A nanobody against a mixed nonpolar and charged surface of RNA pyrophosphohydrolase

How does a binder cover greasy side chains when charged ones lie right beside them? Nonpolar groups gain from being buried, while charges need water or a partner. That was the problem on the RNA pyrophosphohydrolase of Candidatus Tokpelaia sp., where a helix and neighbouring strands placed leucines and an isoleucine among glutamates and arginines. Every structure and binding effect described here was computed, and none was measured.

The target sequence: MNTIKSGQKAPLPLRPCVGIALFNRQGRVWVGRRRHAGSLLPNAAKGLWQLPQGGIEAGEVPLAAAKRELWEETGVKSAEFLAEAKNWLSYELPAELLAGKRGKKPLGGRYRGQTQKWFAFLFTGETSEIAVNPPPAGNETEFDIWEWRDLAAIIEDIVAFKHDIYRQVAAEFAPIAAELHRSAGGQ

The starting nanobody: QVQLQESGGGLVQAGGSLRLSCAASGITFNVLFMAWYRQTPGKQRERIAIIYRGGATDYVDSVKGRFTISRDDAKNTMYLQMNSLIPEDTAVYYCNLVRIGGLDVSEFWGRGTQVTVSS

This is the structural model for those sequences.
């Protein structure tokens, strides 16, 4: 048995999550502005944006979690699976956020960060299907507004500690985005 | 390995109709879209109709309302129904298929079929 670090509590685990790159037929992704962005950050970033994401429930396979989270946060059901990112992508919360304030810690105080499996989908519905404020079925509002954006172009609008994940997601799904973009141009 | 074969081209009088077929063979699951392109001599190949995974379709304005793209998944065949043909529709028509395997995107083309619309 290896001694990792004497006198320490077991490190908090990473929360298992999914992330969703929902592409339209022009090769742009759905991105939403978080309603409560930056509440725990030292200096709240203006209009923090992110792609749909959320935790995997007990007994739930990642693809099912991705479809569920997409619907819960955006109302989208008309989505065709395209691809799954090669690896789980992880981030840790900055130390100052992980410490939190007394009685209030991010991720319920149970996790040091998230590990995410990313999925690409094609949106096949009408824009009217998208519902974020409010989302369907009384789900908690995550986003107040949304846009279709180039995936590579959104990274600077994302909170800094997620930038490396978003760069990797953008790189892995770039061939799909490029092909959808070319197909939309008709040439 | 996907192979595409067009059929149904030929000579038709203006105002007439044709139905093009594109039979796909090989592994055809994980298709992102299939499309019809056309090309006249000396011009760039133009995508005129596309059908995406899930059935959504788009058309260029010059054929909208006259042409209809469809798929028969059971036969691995895509169709282009061309109505109200005009001499400007004269071209070689190509079938195009794009699929995703894992994270790799692969593109396939048919050999083309001639459509000639006489006045």
């Amino acid at each position: 048995m290896n001694t990792i670090k004497s006198g320490q509590k077991a490190p908090l685990p990473l929360r298992p999550c999914v992330g969703i790159a929902l592409f339209n037929r022009q090769g742009r992704v759905w991105v939403g502005r978080r309603r409560h962005a930056g509440s725990l950050l030292p200096n709240a970033a203006k209009g923090l944006w992110q792609l749909p994401q959320g935790g995997i429930e007990a007994g739930e396979v990642p693809l099912a979690a991705a479809k569920r989270e997409l619907w819960e946060e955006t109302g989208v059901k008309s989505a065709e699976f395209l691809a799954e990112a090669k690896n789980w992508l992880s981030y840790e919360l900055p130390a100052e956020l992980l410490a939190g304030k007394r009685g209030k810690k991010p991720l319920g105080g149970r996790y040091r960060g998230q590990t995410q499996k990313w999925f690409a989908f094609l949106f096949t519905g009408e824009t009217s299907e998208i519902a974020v404020n409010p989302p369907p079925a009384g789900n908690e509002t995550e986003f107040d507004i949304w846009e279709w954006r180039d995936l590579a172009a959104i990274i600077e609008d994302i909170v800094a500690f997620k930038h490396d994940i978003y760069r990797q997601v953008a790189a892995e799904f770039a061939p799909i985005a490029a092909e959808l973009h070319r197909s939309a141009g008709g040439q | 390995q996907v192979q595409l074969q067009e059929s149904g081209g030929g000579l038709v009088q203006a105002g007439g109709s044709l139905r093009l077929s594109c039979a796909a063979s090989g592994i055809t699951f994980n298709v992102l879209f299939m499309a019809w392109y056309r090309q006249t001599p000396g011009k760039q190949r133009e995508r005129i109709a596309i059908i995406y995974r899930g059935g959504a379709t788009d058309y260029v304005d010059s054929v909208k309302g006259r042409f209809t793209i469809s798929r028969d998944d059971a036969k691995n065949t895509m169709y282009l129904q061309m109505n109200s043909l005009i001499p400007e529709d004269t071209a070689v028509y190509y079938c195009n298929l794009v699929r995703i395997g894992g994270l790799d995107v692969s593109e396939f083309w048919g050999r083309g079929t001639q459509v000639t619309v006489s006045s």

Residues are numbered sequentially along each chain, with no antibody scheme. All mutations were in the nanobody, and each mutant was built on and compared with the baseline, the best design up to that point.

We began in CDR2 with G54H and D58Y. G54 had grazed target E80 and T124, while D58 formed a salt bridge with target R25. Predicted affinity decreased sharply, and no reliable pose emerged. Tyrosine could not supply the negative charge, and histidine may have crowded the glycine's space.

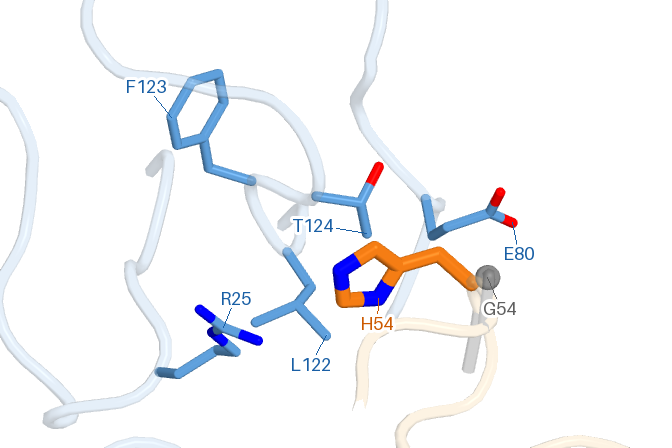
G54H laid onto the baseline pose near target E80, L122 and T124, with the old side chain gray, the new one orange and target residues blue. Only one of the repeated predictions is pictured each time, with dashes for its possible hydrogen bonds; the description keeps to bonds found in a majority of the models.

Next came Y52V with D58N. Y52, in CDR2, had packed against target R25, L122 and L180 and hydrogen-bonded to target S183. Predicted affinity fell steeply, leaving the binding arrangement uncertain. Valine probably lacked the ring's reach, and asparagine removed the charge facing R25.

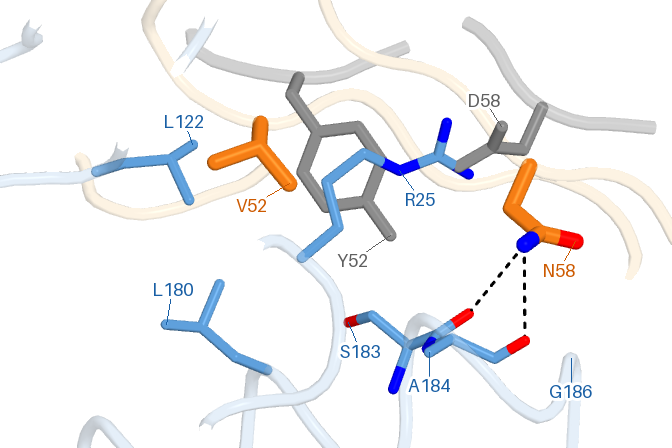
Y52V and D58N near target R25, L122, L180 and S183.

L32H and V98I changed a CDR1 leucine lying on target L82 and L180, and a CDR3 valine lying on target E179. The result was a large decrease in predicted affinity, without a dependable pose. Polar histidine may have been a poor neighbour for two leucines, though the extra bulk at 98 could also have mattered.

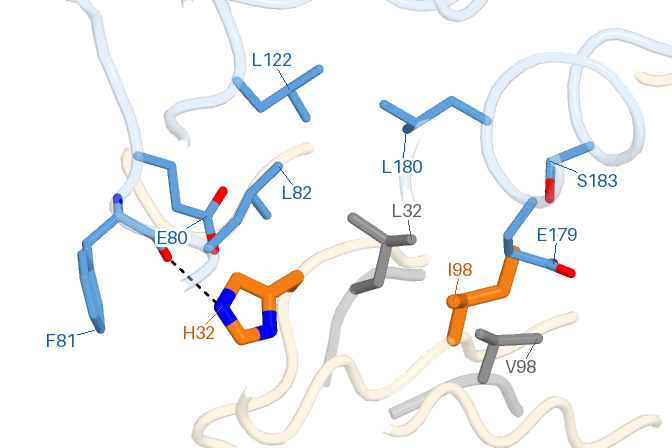
L32H and V98I near target L82, E179 and L180.

Y52M replaced the tyrosine again, now alongside V105L, whose CDR3 valine had rested on target P175, I176 and E179 in the helix. Predicted affinity dropped far, and the complex could not be placed with confidence. Both new residues were hydrophobic, which suggested that shape counted as well as greasiness.

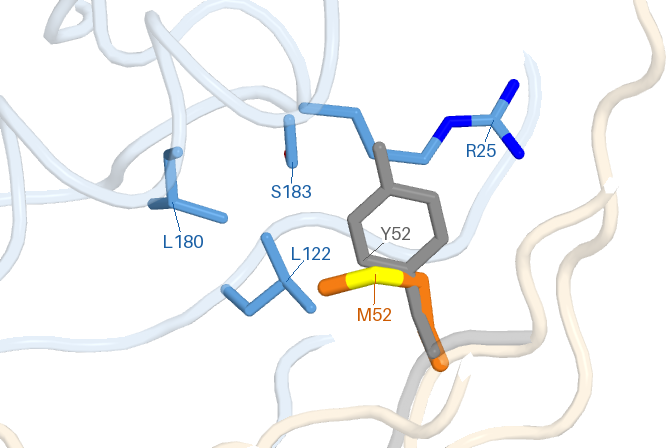
Y52M laid onto the baseline pose near target R25, L122 and L180.

Within CDR3, I100L was combined with V105S. I100 had spanned target L82 and I176, linking strand to helix. Predicted affinity decreased greatly. L100 kept only I176, while S105 hydrogen-bonded to E179 but left P175 and I176. Nanobody L103 also lost target F173. One new hydrogen bond apparently did not repay the lost packing.

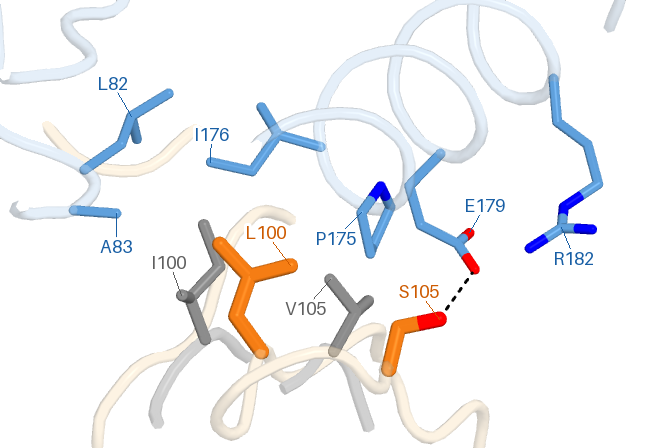
V105S and I100L near target L82, P175, I176 and E179.

G54S and G102D replaced two glycines, the one near target E80 and T124 and one in CDR3 that brushed target A83. A steep decrease in predicted affinity followed, with no trustworthy pose. Such faint contacts explained little, although glycine permits backbone bends that either loop might have needed.

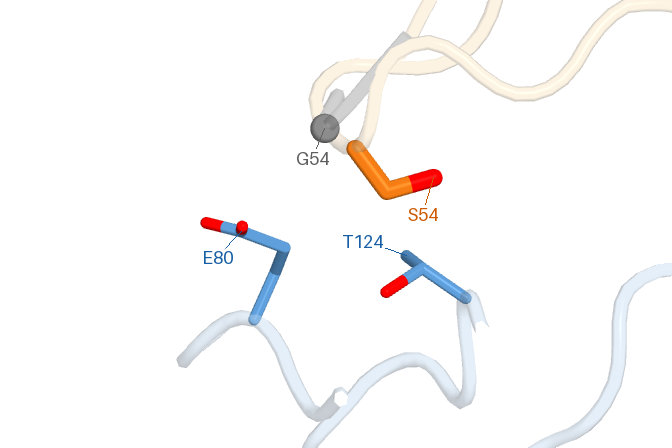
G54S laid onto the baseline pose near target E80 and T124.

Y52W and G54L enlarged both the tyrosine on target R25, L122 and L180 and the nearby glycine. Predicted affinity fell heavily, and the pose was unresolved. An aromatic ring at 52 was not enough in this pairing, perhaps because CDR2 had no room for the added bulk.

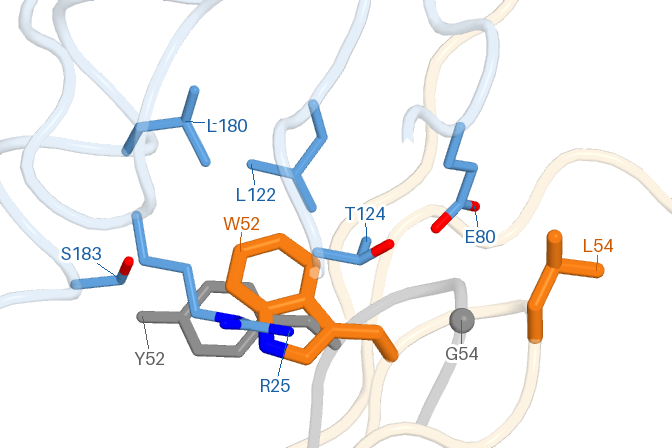
Y52W and G54L near target R25, E80, L122 and L180.

L32G removed the side chain on target L82 and L180, while E107D shortened a CDR3 glutamate close to the like charge of target E179. The decrease in predicted affinity was large, and no convincing pose remained. Glycine would have left the leucines uncovered, and aspartate still carried a negative charge.

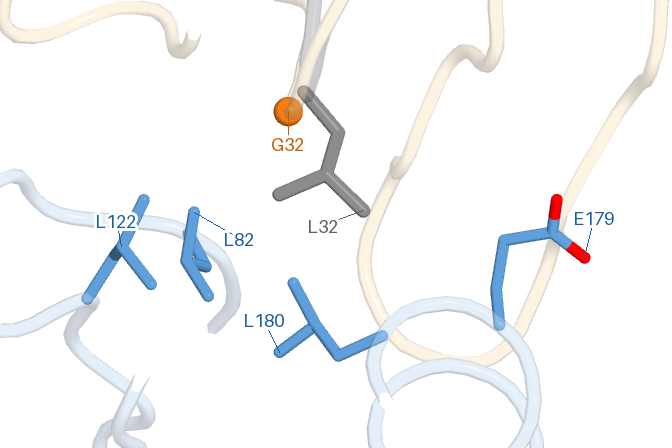
L32G laid onto the baseline pose near target L82 and L180.

We then came to A56V and G101E. A56, in CDR2, had packed on target R25, whereas G101, in CDR3, had no steady contact. Predicted affinity increased, and both mutations entered the baseline. V56 kept R25 and also reached target T124, while E101 made no lasting contact. The added packing was a plausible cause, though an indirect effect of E101 could not be excluded.

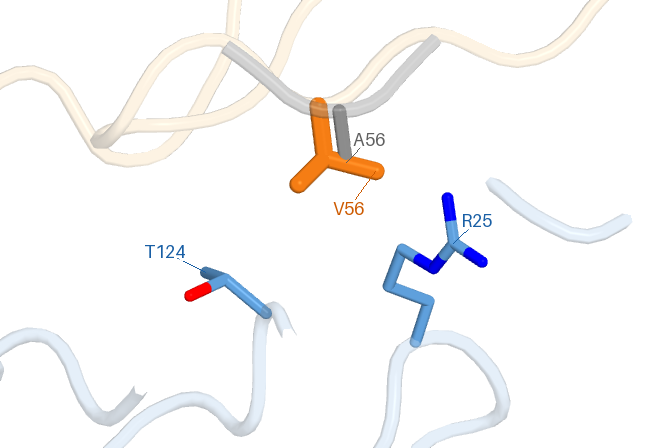
A56V near target R25 and T124.

On that baseline, L32F and G54L enlarged the leucine on target L82 and L180 and the glycine skimming target E80. Predicted affinity decreased sharply, with no secure pose. Phenylalanine preserved the nonpolar character, so a poor fit at one position or both seemed likely.

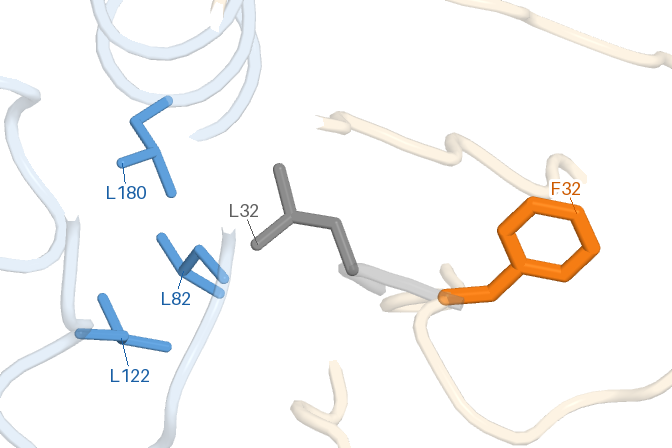
L32F laid onto the baseline pose near target L82, L122 and L180.

R53Y was paired with N96Q. R53, in CDR2, had packed on target E80 and L82 and hydrogen-bonded to the backbone of target F81; N96, in CDR3, had only grazed target R182. Predicted affinity dropped a long way, and the pose was uncertain. A flexible, positive side chain may have suited this acidic strand better than a rigid, neutral ring.

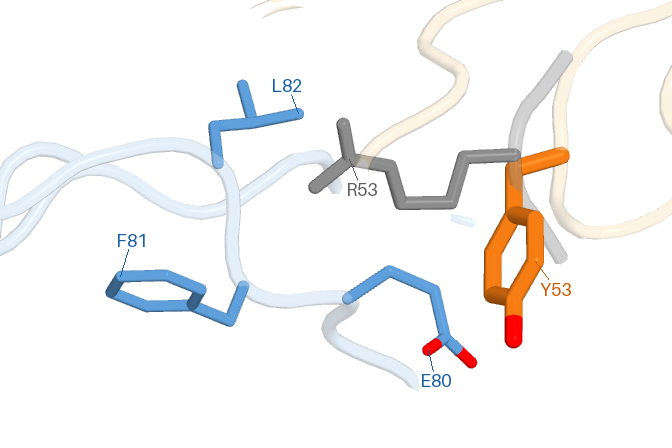
R53Y near target E80, F81 and L82.

Y52I and I100S altered the tyrosine on target R25, L122 and L180 and the isoleucine on target L82 and I176. A large decrease in predicted affinity resulted, again without a reliable pose. Shrinking both residues probably removed nonpolar cover from two parts of the site at once.

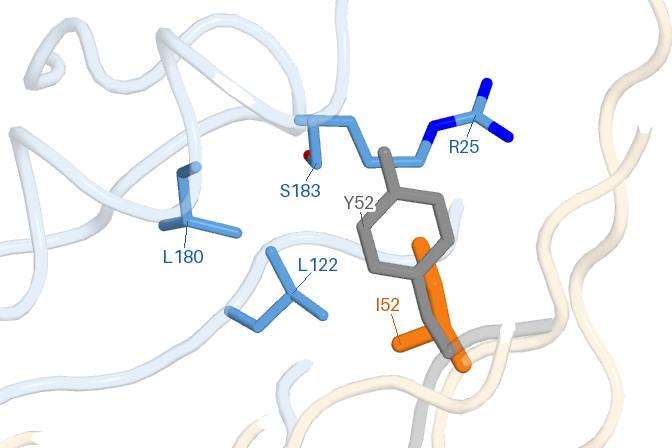
Y52I laid onto the baseline pose near target R25, L122 and L180.

G54S returned with N96L, at positions that had made only glancing contact with target E80 and R182, respectively. Predicted affinity decreased steeply. The nanobody took a different pose, with S54 packing on target F81 and L82 and hydrogen-bonding to their backbone, and L96 just brushing target E179. These bonds belonged to a rearranged interface, which seemed a poorer fit overall.

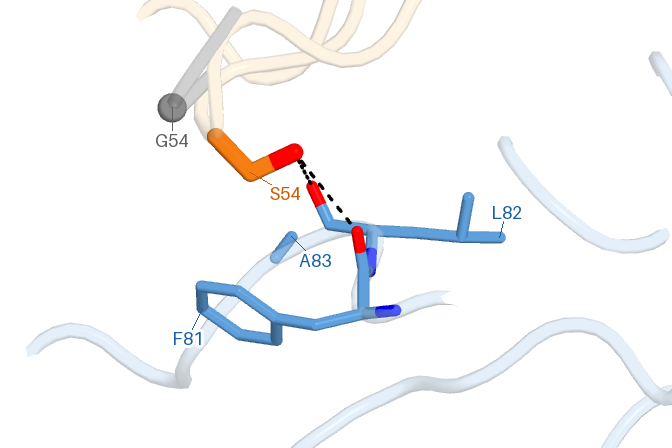
G54S near target F81, L82 and A83, with the old binder laid onto the new pose.

R53S and E107S removed two charges. R53 had lain along target E80, F81 and L82, and E107, though near target E179, formed a salt bridge with target R182 in this baseline. Predicted affinity fell substantially. S53 hydrogen-bonded to E80 but lost the F81 backbone, and S107 scarcely reached the helix. Nanobody D58 also lost its salt bridge. Any relief from repulsion was apparently outweighed by the lost contacts.

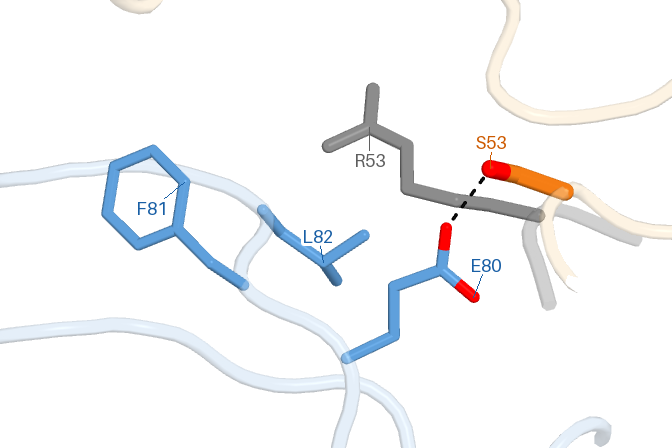
R53S near target E80, F81 and L82.

F33L and R53K came next. F33, in CDR1, had packed on target E179 and S183, while R53 held the strand at target E80 to L82. Predicted affinity increased, and both mutations were carried forward. K53 kept the E80 packing and the F81 backbone bond, L33 barely met the helix, and nanobody N30 gained a hydrogen bond to the backbone of target L82. Meanwhile, nanobody Y52 lost target L180 and S183, and nanobody Y37 lost its bond to target R182. The smaller residues may have let CDR1 settle against the strand, but the contacts did not clearly explain the gain.

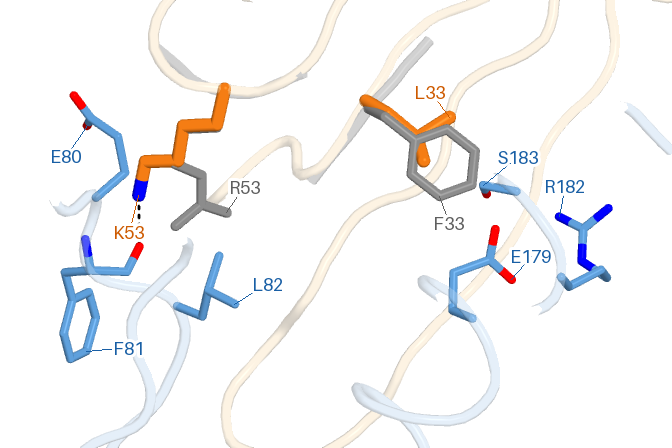
R53K and F33L near target E80, F81, L82, E179 and S183.

K53R and V56A restored two original residues, replacing the lysine on target E80 and F81 and the valine on target R25 and T124. Predicted affinity decreased greatly. R53 made the same contacts as lysine, but A56 lost T124. Nanobody N30 lost its backbone bond and framework R47 left target G186, although the D58 salt bridge and Y37 bond returned. Lysine, valine or both evidently mattered, since L33 and E101 alone did not preserve the gain.

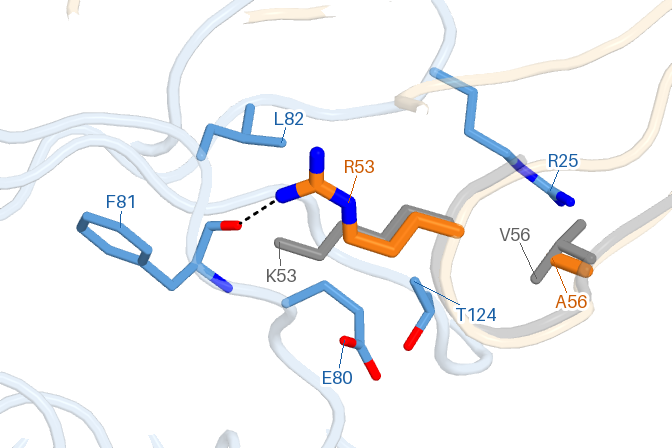
K53R and V56A near target R25, E80, F81 and T124.

Y52E and I100W changed the tyrosine, now on target R25 and L122, and the isoleucine on target L82 and I176. Predicted affinity fell sharply, and no credible pose was found. Glutamate might have paired with R25, but would have brought charge beside a leucine, and tryptophan may have overfilled its space.

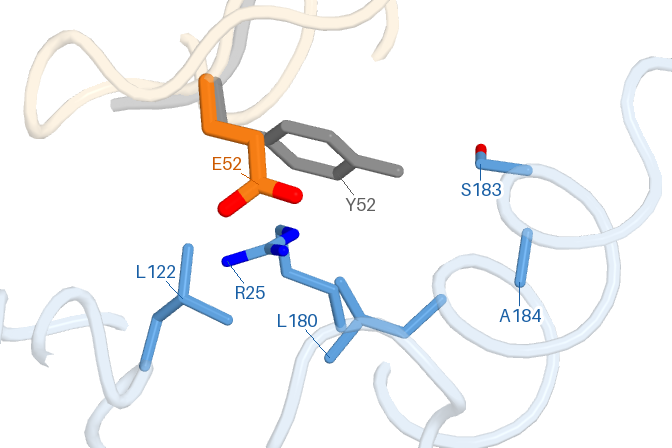
Y52E laid onto the baseline pose near target R25, L122 and L180.

K53S and V56I shortened the lysine on target E80 and F81 and lengthened the valine on target R25 and T124. The decrease in predicted affinity was large. I56 kept both partners, but S53 made only faint contacts. The N30 bond and the R47 contact with target G186 disappeared, while the D58 salt bridge returned. Losing lysine's reach and charge seemed the likelier cause, though isoleucine was not tested separately.

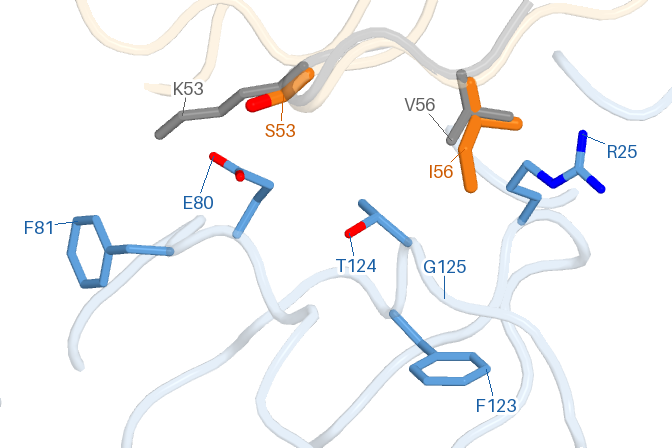
K53S and V56I near target R25, E80, F81 and T124.

The best design therefore carried F33L, R53K, A56V and G101E. Its predicted affinity was far higher than at the start, and its interface was modelled with confidence.

Its sequence: QVQLQESGGGLVQAGGSLRLSCAASGITFNVLLMAWYRQTPGKQRERIAIIYKGGVTDYVDSVKGRFTISRDDAKNTMYLQMNSLIPEDTAVYYCNLVRIEGLDVSEFWGRGTQVTVSS

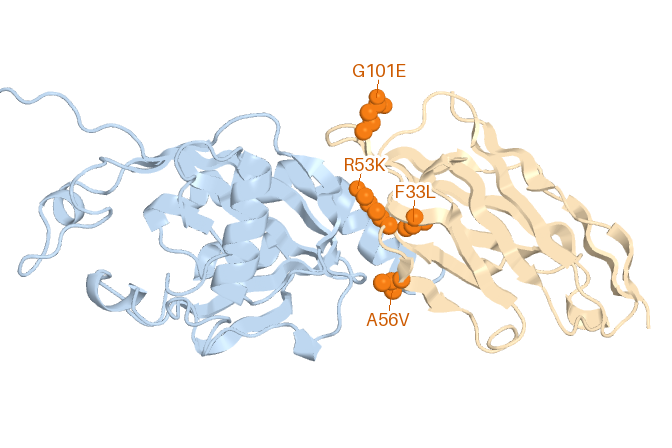
The final complex, with the target pale blue, the nanobody pale orange and the side chains that differ from the start as orange spheres.

So what did this target want? Because mutations came in pairs, the preferences at single positions remained inferences. The predictions favored closely fitting nonpolar side chains: nanobody L32 on target L180, I100 across target L82 and I176, and V98, L103 and V105 along the target helix. They favored tyrosine at 52 against target R25 and L122, valine at 56 reaching target T124, and lysine at 53, in company with leucine at 33, beside target E80. Polar anchors completed the interface, with nanobody N30, K53 and R47 bonding to the target backbone at L82, F81 and S183, and nanobody E107 pairing with target R182.

The predictions argued against resizing L32 or I100, replacing Y52 or G54, shortening 53 to serine, or trading nonpolar packing for a lone hydrogen bond. They favored small adjustments that kept the packing intact and the target's backbone engaged.